A mostly greasy stretch of helix with polar groups at its edges poses two chemical problems at once: a binder has to cover the nonpolar side chains closely, and it has to accommodate the charges and amides beside them. The site studied here, on a DUF406 family protein from Shewanella, was such a surface. All structures and effects below were computed, and none has been confirmed by experiment.

The target sequence: MIKQIKQQQGNVSDSCTECGSYVDIGAVVEAEDTILQLSFVGDDALLQAQSMQQVAQERFPDTKADIIDEDSAISLKLDFAFSVEKMIFQLENQL

The starting binder, a 92-residue minibinder: EDAKERYYALLELAIEAVGEYYLRKKGVSLDDDDEEVYEAYLEIQDEFFEENPDEVDKIYEMIEKDPDNAEEIRKELAEFMFKFVDFLNERR

Predicted structure:
């Protein structure tokens, strides 16, 4: 099946009239909205970012976190394993 | 009211997110014809609501009573989602 599709794609490069009918790949996609970026400012910005990271990783242990020191802010990037976990975290923490 | 409509949409999105979690846990693509996995999810969803009959009703009541009470509505919705995810994990 997949090998036959690749051969057909060799002919499709000139016109995409048949592309849309055979390769509805978009129907497989779930927008994996698993990234939450937060920004903290003020004297305790790093501590606030670290506290939020701890809350996220205690709630969802597989969550990855990265704290970046920007010029006037601390940025926290949370990478959840599932979009449902991101949504729960946002709801629980008023985000 | 705009606030009520927003929270009803959010509840619907929450249920969809839990369903997506189940499908991904089973390794099923959304473009897949795997009716059996989808039907299994619907059966588990029915069981969850039978065992937790007040969970959704509580959220509806909170939205209708005070749609501006965002903090409490959001926390209740998160608790609903977490309980539902836990319920799914028990059933593998």
């Amino acid at each position: 099946m997949i090998k036959q599709i690749k051969q057909q794609q060799g002919n499709v490069s000139d016109s995409c009239t048949e592309c849309g009918s055979y390769v509805d790949i978009g129907a497989v996609v779930e927008a994996e909205d698993t990234i939450l970026q937060l920004s903290f400012v003020g004297d305790d910005a790093l501590l606030q970012a670290q506290s939020m990271q701890q809350v996220a990783q205690e709630r969802f242990p597989d969550t990855k976190a990265d704290i970046i020191d920007e010029d006037s802010a601390i940025s926290l990037k949370l990478d959840f394993a599932f979009s449902v976990e991101k949504m729960i975290f946002q709801l629980e923490n008023q985000l | 009211e705009d606030a009520k409509e927003r929270y009803y949409a959010l509840l619907e999105l929450a249920i969809e997110a839990v369903g997506e979690y189940y499908l991904r846990k089973k390794g099923v693509s959304l473009d897949d014809d795997d009716e059996e996995v989808y039907e299994a999810y619907l059966e588990i969803q029915d069981e969850f609501f039978e065992e937790n009959p007040d969970e959704v009703d509580k959220i509806y009541e909170m939205i209708e009573k005070d749609p501006d009470n965002a903090e409490e509505i959001r926390k209740e919705l998160a608790e609903f989602m977490f309980k539902f995810v836990d319920f799914l994990n028990e059933r593998r």

In the starting model, the binder's first helix lay against target F82, V84 and M87. Its fourth helix followed the target from V84 through I88 and L91 to the chain's end, and also reached target R59. Each variant was built on the best design so far, the parent, and compared with it. Mutations always refer to the binder. The modelled pose shifted in every variant, so contacts could change far from a mutation.

L13K replaced a first-helix leucine that rested on target M87. Compared with the parent, it was predicted to preserve affinity. The lysine still lay against M87, perhaps because its hydrocarbon stem could stand in for leucine. The parent stayed as it was.

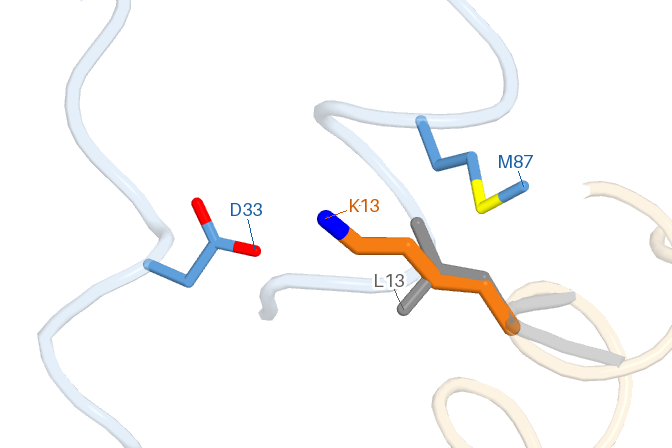
L13K near target D33 and M87, with the old side chain in gray, the new one in orange and target residues in blue. Each close-up shows one of several predicted models, with close polar atoms joined by dashes; some don't hold up in repeat predictions, and the text doesn't count them.

L10Q changed another leucine on target M87, one turn earlier. The model suggested that it left affinity where it was. The glutamine only grazed target M87 and L91, so close packing from this position seemed dispensable. The mutation was not kept.

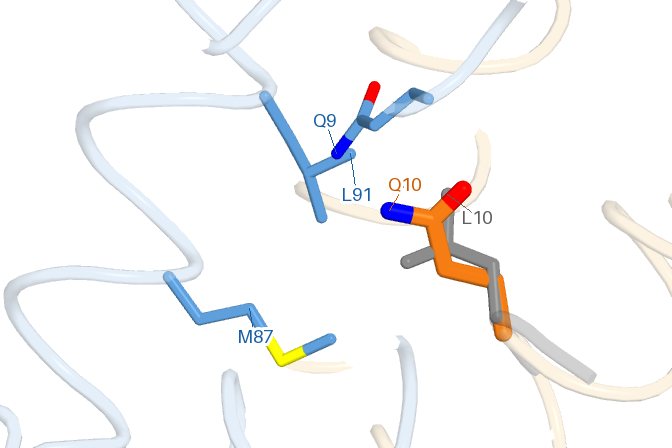
L10Q with target Q9, M87 and L91.

E71V+F82Q altered two sites on the fourth helix. Binder E71 had touched target Q94 and made a backbone hydrogen bond with it, while binder F82 had leaned on target R59 and I88. The variant was predicted to be affinity-enhancing and became the parent. V71 kept the packing on Q94 without the hydrogen bond, and Q82 hydrogen-bonded to R59. An amide may suit that arginine better than a phenyl ring does, though neither mutation was tested alone.

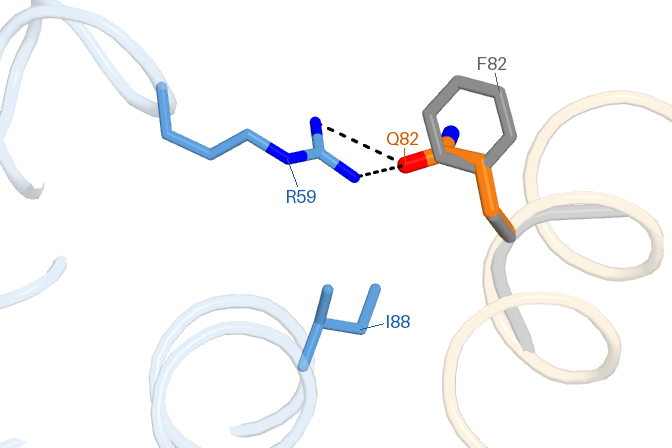
F82Q with target R59 and I88.

R92Q changed the binder's C-terminal residue, which had no steady contact with the target. After this mutation, the binder was expected to bind tighter. The glutamine made no steady contact either. Elsewhere, binder V85 gained packing on target V84, and binder R24 lost a salt bridge to target E32. These changes offered no clear explanation for the gain, but R92Q was carried forward.

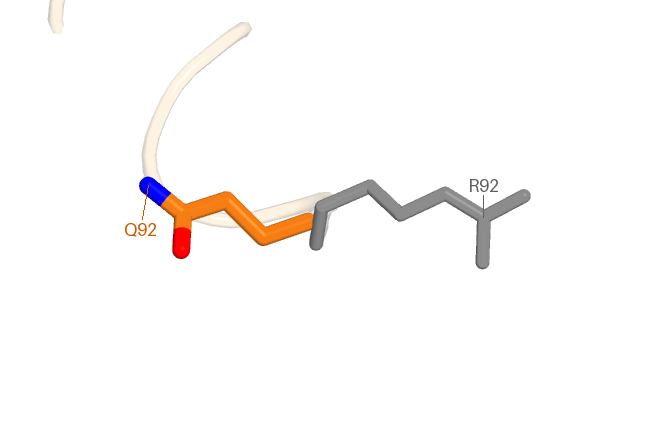
R92Q, with no target residue close enough to be drawn.

E12D+A14R+M81F involved binder E12, which had no steady partner, A14, which sat on target M87, and M81, which spanned target V84, M87 and I88. The combination was predicted to reduce affinity and was dropped. D12 stayed out of contact, while R14 hydrogen-bonded to the backbone of target I25 and G26 and lay along G26 to V28 and M87. F81 traded target V84 for L91, binder R74 gained packing on target Q94, and binder L10 left M87. Two larger side chains around M87 may have disturbed the fit, despite the new hydrogen bonds.

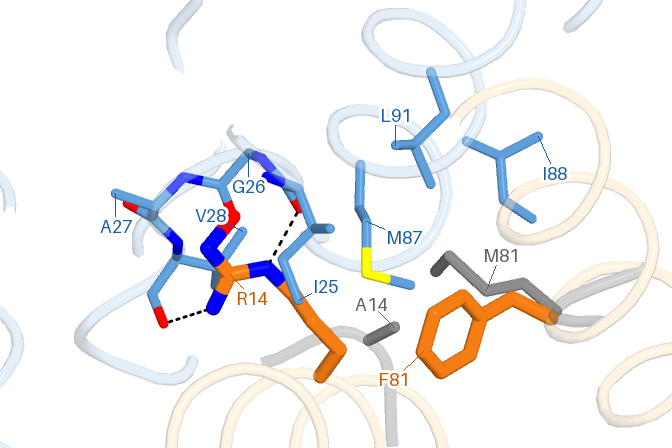
M81F and A14R with target I25, G26, A27, V28, M87, I88 and L91.

E12L+E16D replaced two first-helix glutamates, neither in lasting contact with the target. The model put affinity about level with the parent's. L12 reached target Q9 and D16 reached target I5, but these contacts outside the main patch apparently added little. The parent was retained.

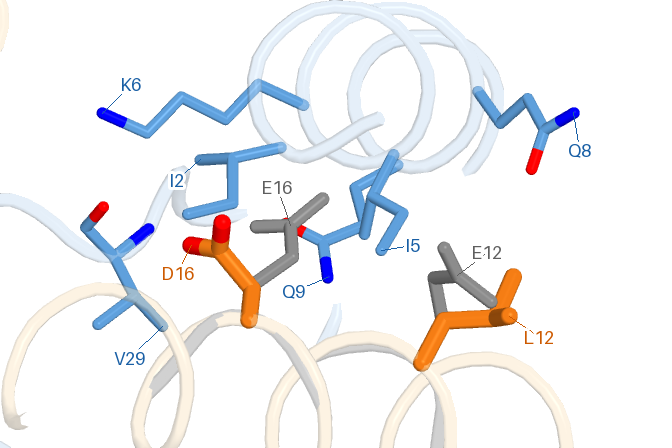
E12L and E16D with target I2, I5, K6, Q8, Q9 and V29.

L10A+L13K+V71W changed binder residues that touched target M87, V29 and Q94, respectively, in the current parent. This variant came out as affinity-lowering in the prediction and was discarded. A10 hardly reached M87, K13 lay on it, W71 stayed on Q94, and binder E20 gained a hydrogen bond to target S83. Since L13K had been tolerated in an earlier parent, the small alanine or the bulky tryptophan seemed the likelier cause.

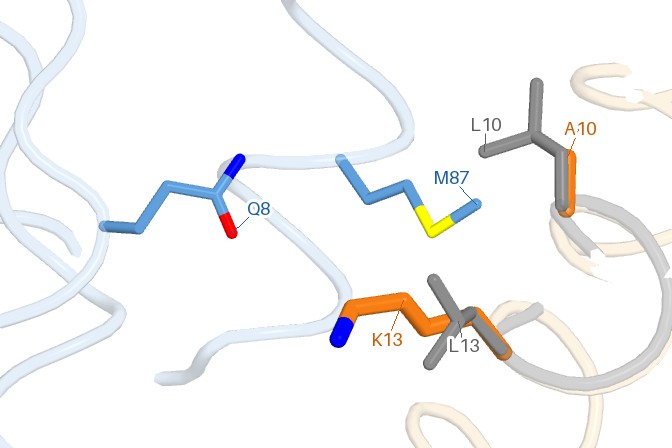
L13K and L10A with target Q8 and M87.

Y21K replaced the first-helix tyrosine that covered target F82 and V84. Afterward, the binder was expected to bind far more loosely, and the mutation was rejected. The lysine still touched both residues, but a flexible, charged chain was probably a poor substitute for a broad ring against a phenylalanine and a valine. Touching the same partners need not mean packing against them equally well.

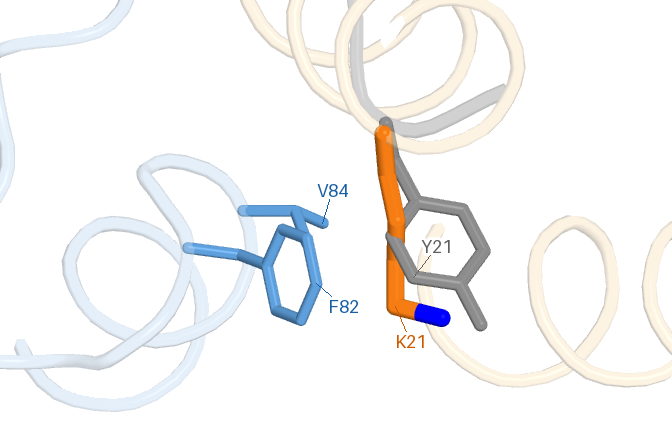
Y21K with target F82 and V84.

L13T put a smaller, polar residue in place of the leucine on target V29. It was predicted to preserve the parent's affinity and was not kept. T13 rested on target M87, and binder E20 again hydrogen-bonded to target S83. As with lysine, the result suggested that this position did not need a fully nonpolar side chain.

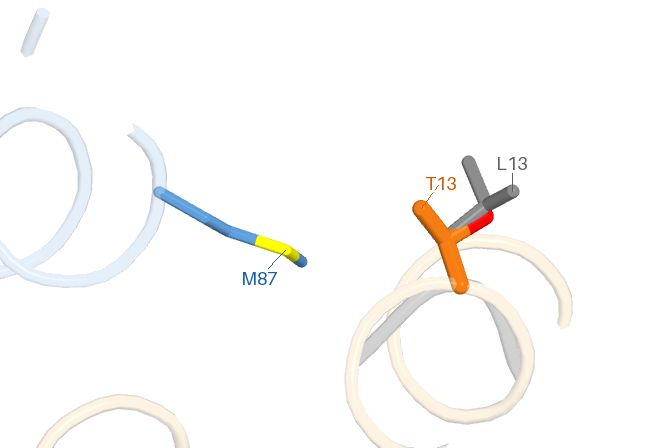
L13T with target M87.

E12R+E16N removed the two acidic side chains that had no steady target partner and added a positive charge. The model suggested that affinity stayed where it was. R12 just brushed target V12 and N16 brushed target V29, probably too lightly for their chemistry to matter. Neither was carried forward.

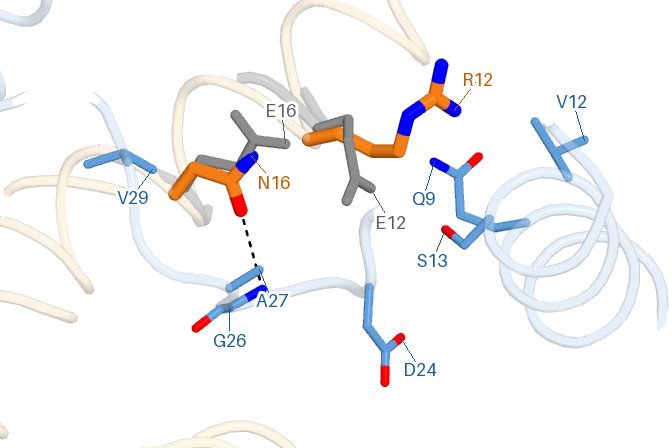
E16N and E12R with target Q9, V12, S13, D24, G26, A27 and V29.

Y41L changed a second-helix tyrosine with no regular target contact. It was computed to be affinity-preserving, and the parent stood. The leucine also stayed clear of the target, which likely explained the indifference. The bond between binder E20 and target S83 reappeared with no evident benefit.

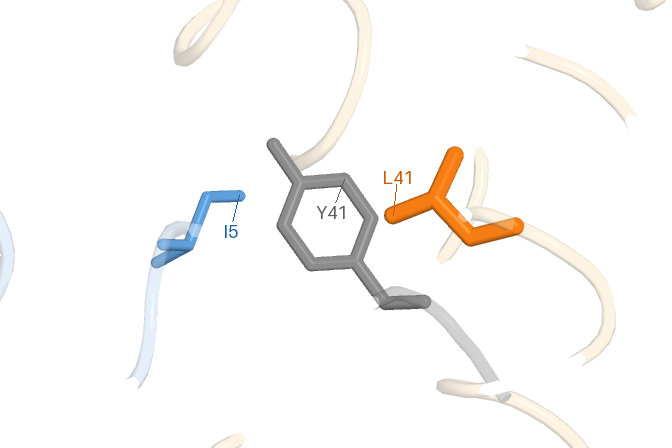
Y41L with target I5.

E16V swapped a glutamate that lacked a steady partner for a small nonpolar residue. With it, the binder was expected to bind as before. V16 packed against target K6, and binder E20 bonded to target S83. Like aspartate and asparagine here, valine seemed too peripheral to count, and it was not adopted.

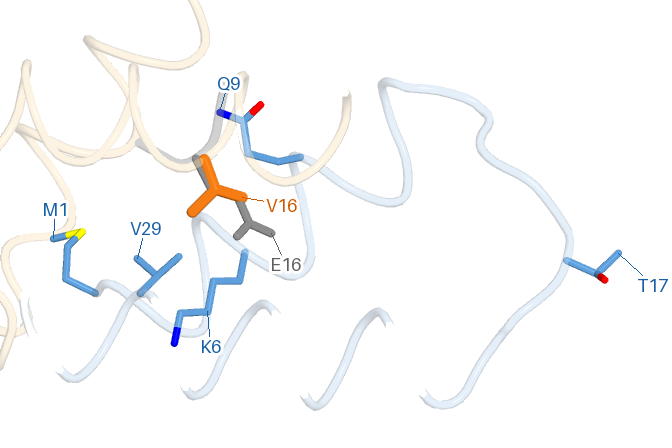
E16V with target M1, K6, Q9, T17 and V29.

V71I added one carbon to the valine resting on target Q94. Relative to the parent, it was predicted to leave affinity intact. The isoleucine touched the same glutamine, suggesting that the extra carbon found little more to cover. Valine was retained.

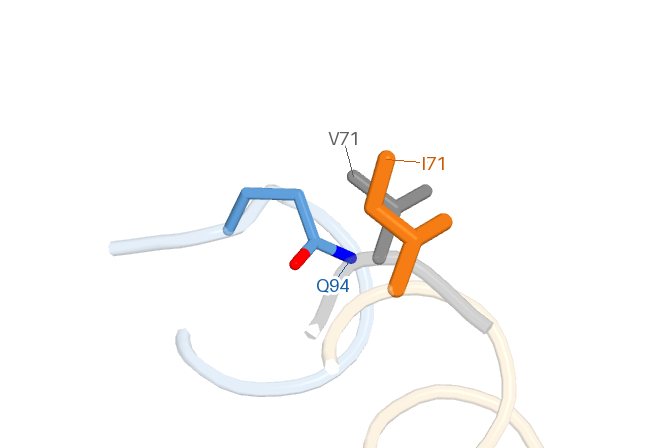
V71I with target Q94.

Q45H+Y60K+M81L combined two non-contacting positions, on the second and third helices, with the methionine on target V84, M87 and I88. The model indicated no real change in affinity, so the parent remained. H45 and K60 made no steady contacts, and L81 held M87 and I88 but lost V84. Binder L10 left M87, while binder E20 bonded to target S83. A similarly sized aliphatic residue appeared adequate at position 81, at least in this combination.

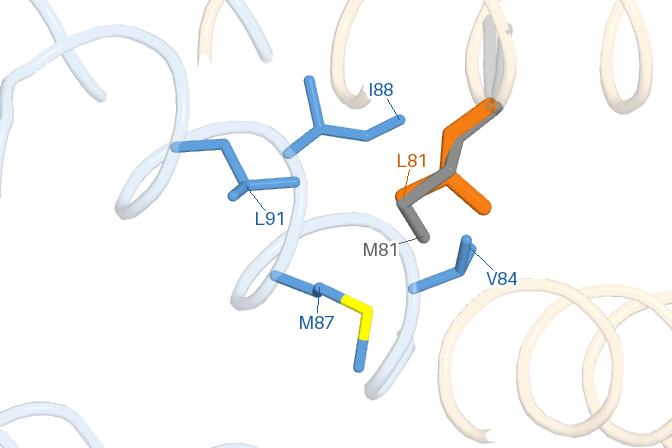
M81L with target V84, M87, I88 and L91.

L13I exchanged the leucine on target V29 for its isomer. The variant was predicted to be affinity-preserving and was set aside. I13 settled on target M87, as lysine and threonine had, reinforcing the impression of a permissive position.

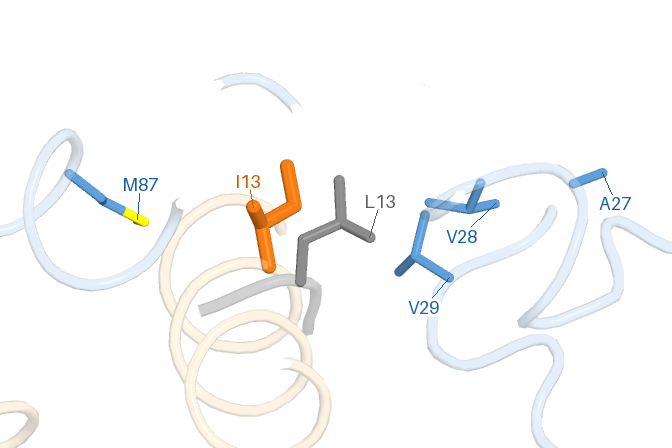
L13I with target A27, V28, V29 and M87.

D2P+A17L+Q45H changed binder D2 and Q45, both without steady contacts, and A17, a first-helix alanine on target V84. After these mutations, the binder was expected to bind tighter, and the variant became the parent. P2 and H45 remained off the interface, while L17 spread across target S83, V84 and M87. Leucine plausibly filled space that alanine had left open over the nonpolar patch, although no variant separated its effect from the other two.

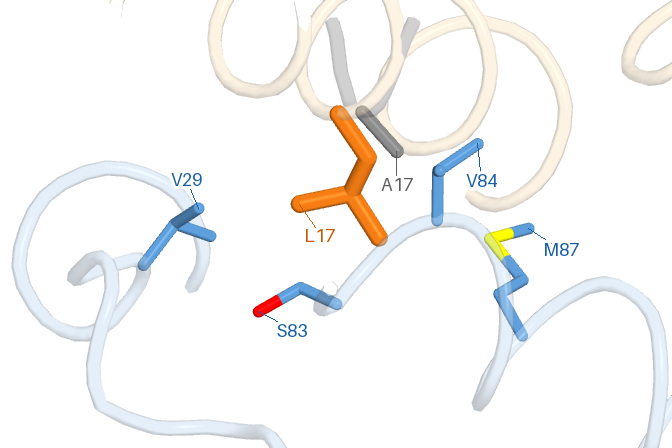
A17L with target V29, S83, V84 and M87.

A9M+E12M+A14M placed three methionines on the first helix, where A9 had no steady partner, E12 grazed target K6 and A14 sat on target M87. The set was predicted to reduce affinity and was not kept. M9 and M12 made no lasting contacts, and M14 only skimmed M87. Binder L77 lost target L91, although binder R74 gained a hydrogen bond to target Q94 and binder Q82 gained packing on target I88. Both variants that enlarged A14 had now fared worse, hinting at limited room there, but each carried other mutations.

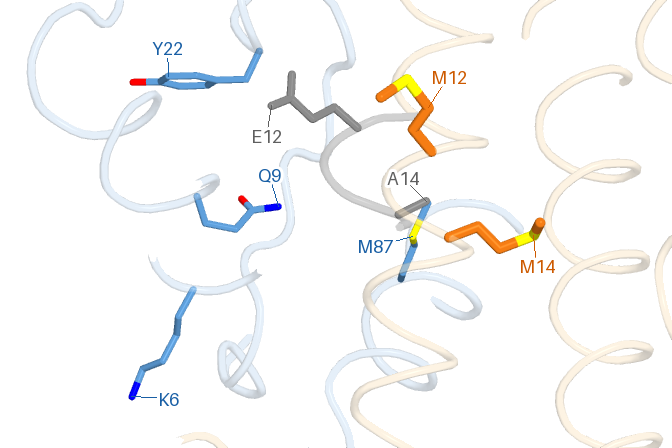
A14M and E12M with target K6, Q9, Y22 and M87.

E12M+D31E+D34E changed the glutamate grazing target K6 and two loop aspartates, of which D31 had no steady contact and D34 brushed target M1. The model suggested that affinity was about the same as before, and the parent was kept. None of the new residues held a contact. The result also made E12M a less likely cause of the loss in the methionine variant.

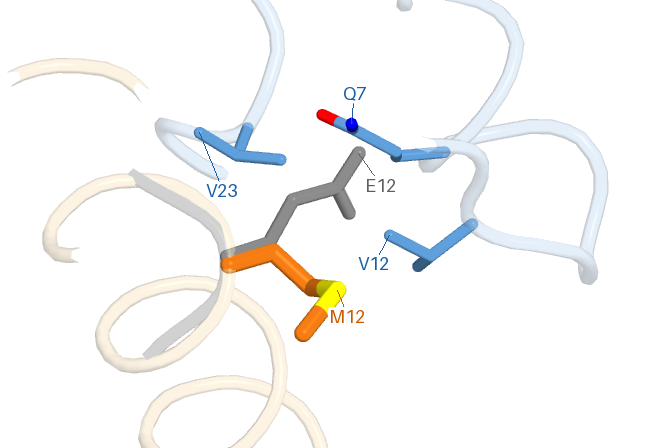
E12M with target Q7, V12 and V23.

The best design overall therefore carried D2P+A17L+Q45H+E71V+F82Q+R92Q. It was predicted to bind far better than the starting binder, with a confidently modelled interface.

Its sequence: EPAKERYYALLELAIELVGEYYLRKKGVSLDDDDEEVYEAYLEIHDEFFEENPDEVDKIYEMIEKDPDNAVEIRKELAEFMQKFVDFLNERQ

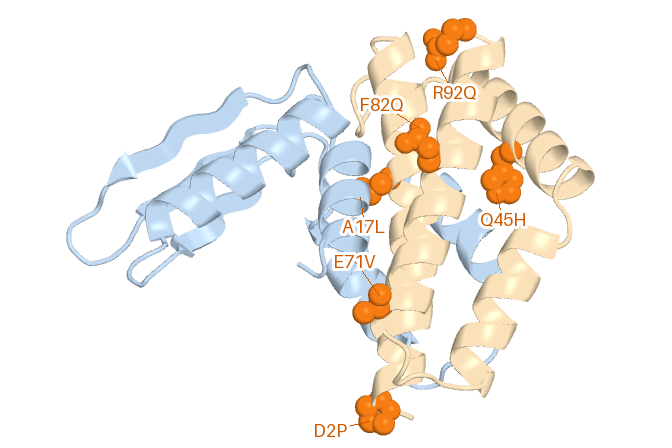
The final complex, with the target in pale blue, the binder in pale orange and side chains that differ from the start as orange spheres.

For this target, the predictions favored close nonpolar cover of F82, V84, M87, I88 and L91. The clearest requirement was at binder position 21, where tyrosine on target F82 and V84 far outperformed lysine. Beside it, the best design had leucine at 17 and a small alanine at 14. Along the fourth helix, binder L77, A78, M81 and V85 covered the rest of the patch, with leucine an apparently acceptable alternative at 81.

At the rim, the favored design used polar partners: binder Q82 for target R59, binder R74 for the backbone of target Q90 and L95, and binder E20 for target S83, though that last bond brought no consistent gain. Valine or isoleucine at binder 71 served against target Q94. Binder positions 12, 13 and 16 tolerated varied chemistry, and contacts added from 12 and 16 earned nothing evident. The predictions argued most strongly against trading the ring at 21 for a charged chain. More tentatively, since these changes came only in combinations, they disfavored large residues at 14, phenylalanine at 81, and alanine at 10 together with tryptophan at 71.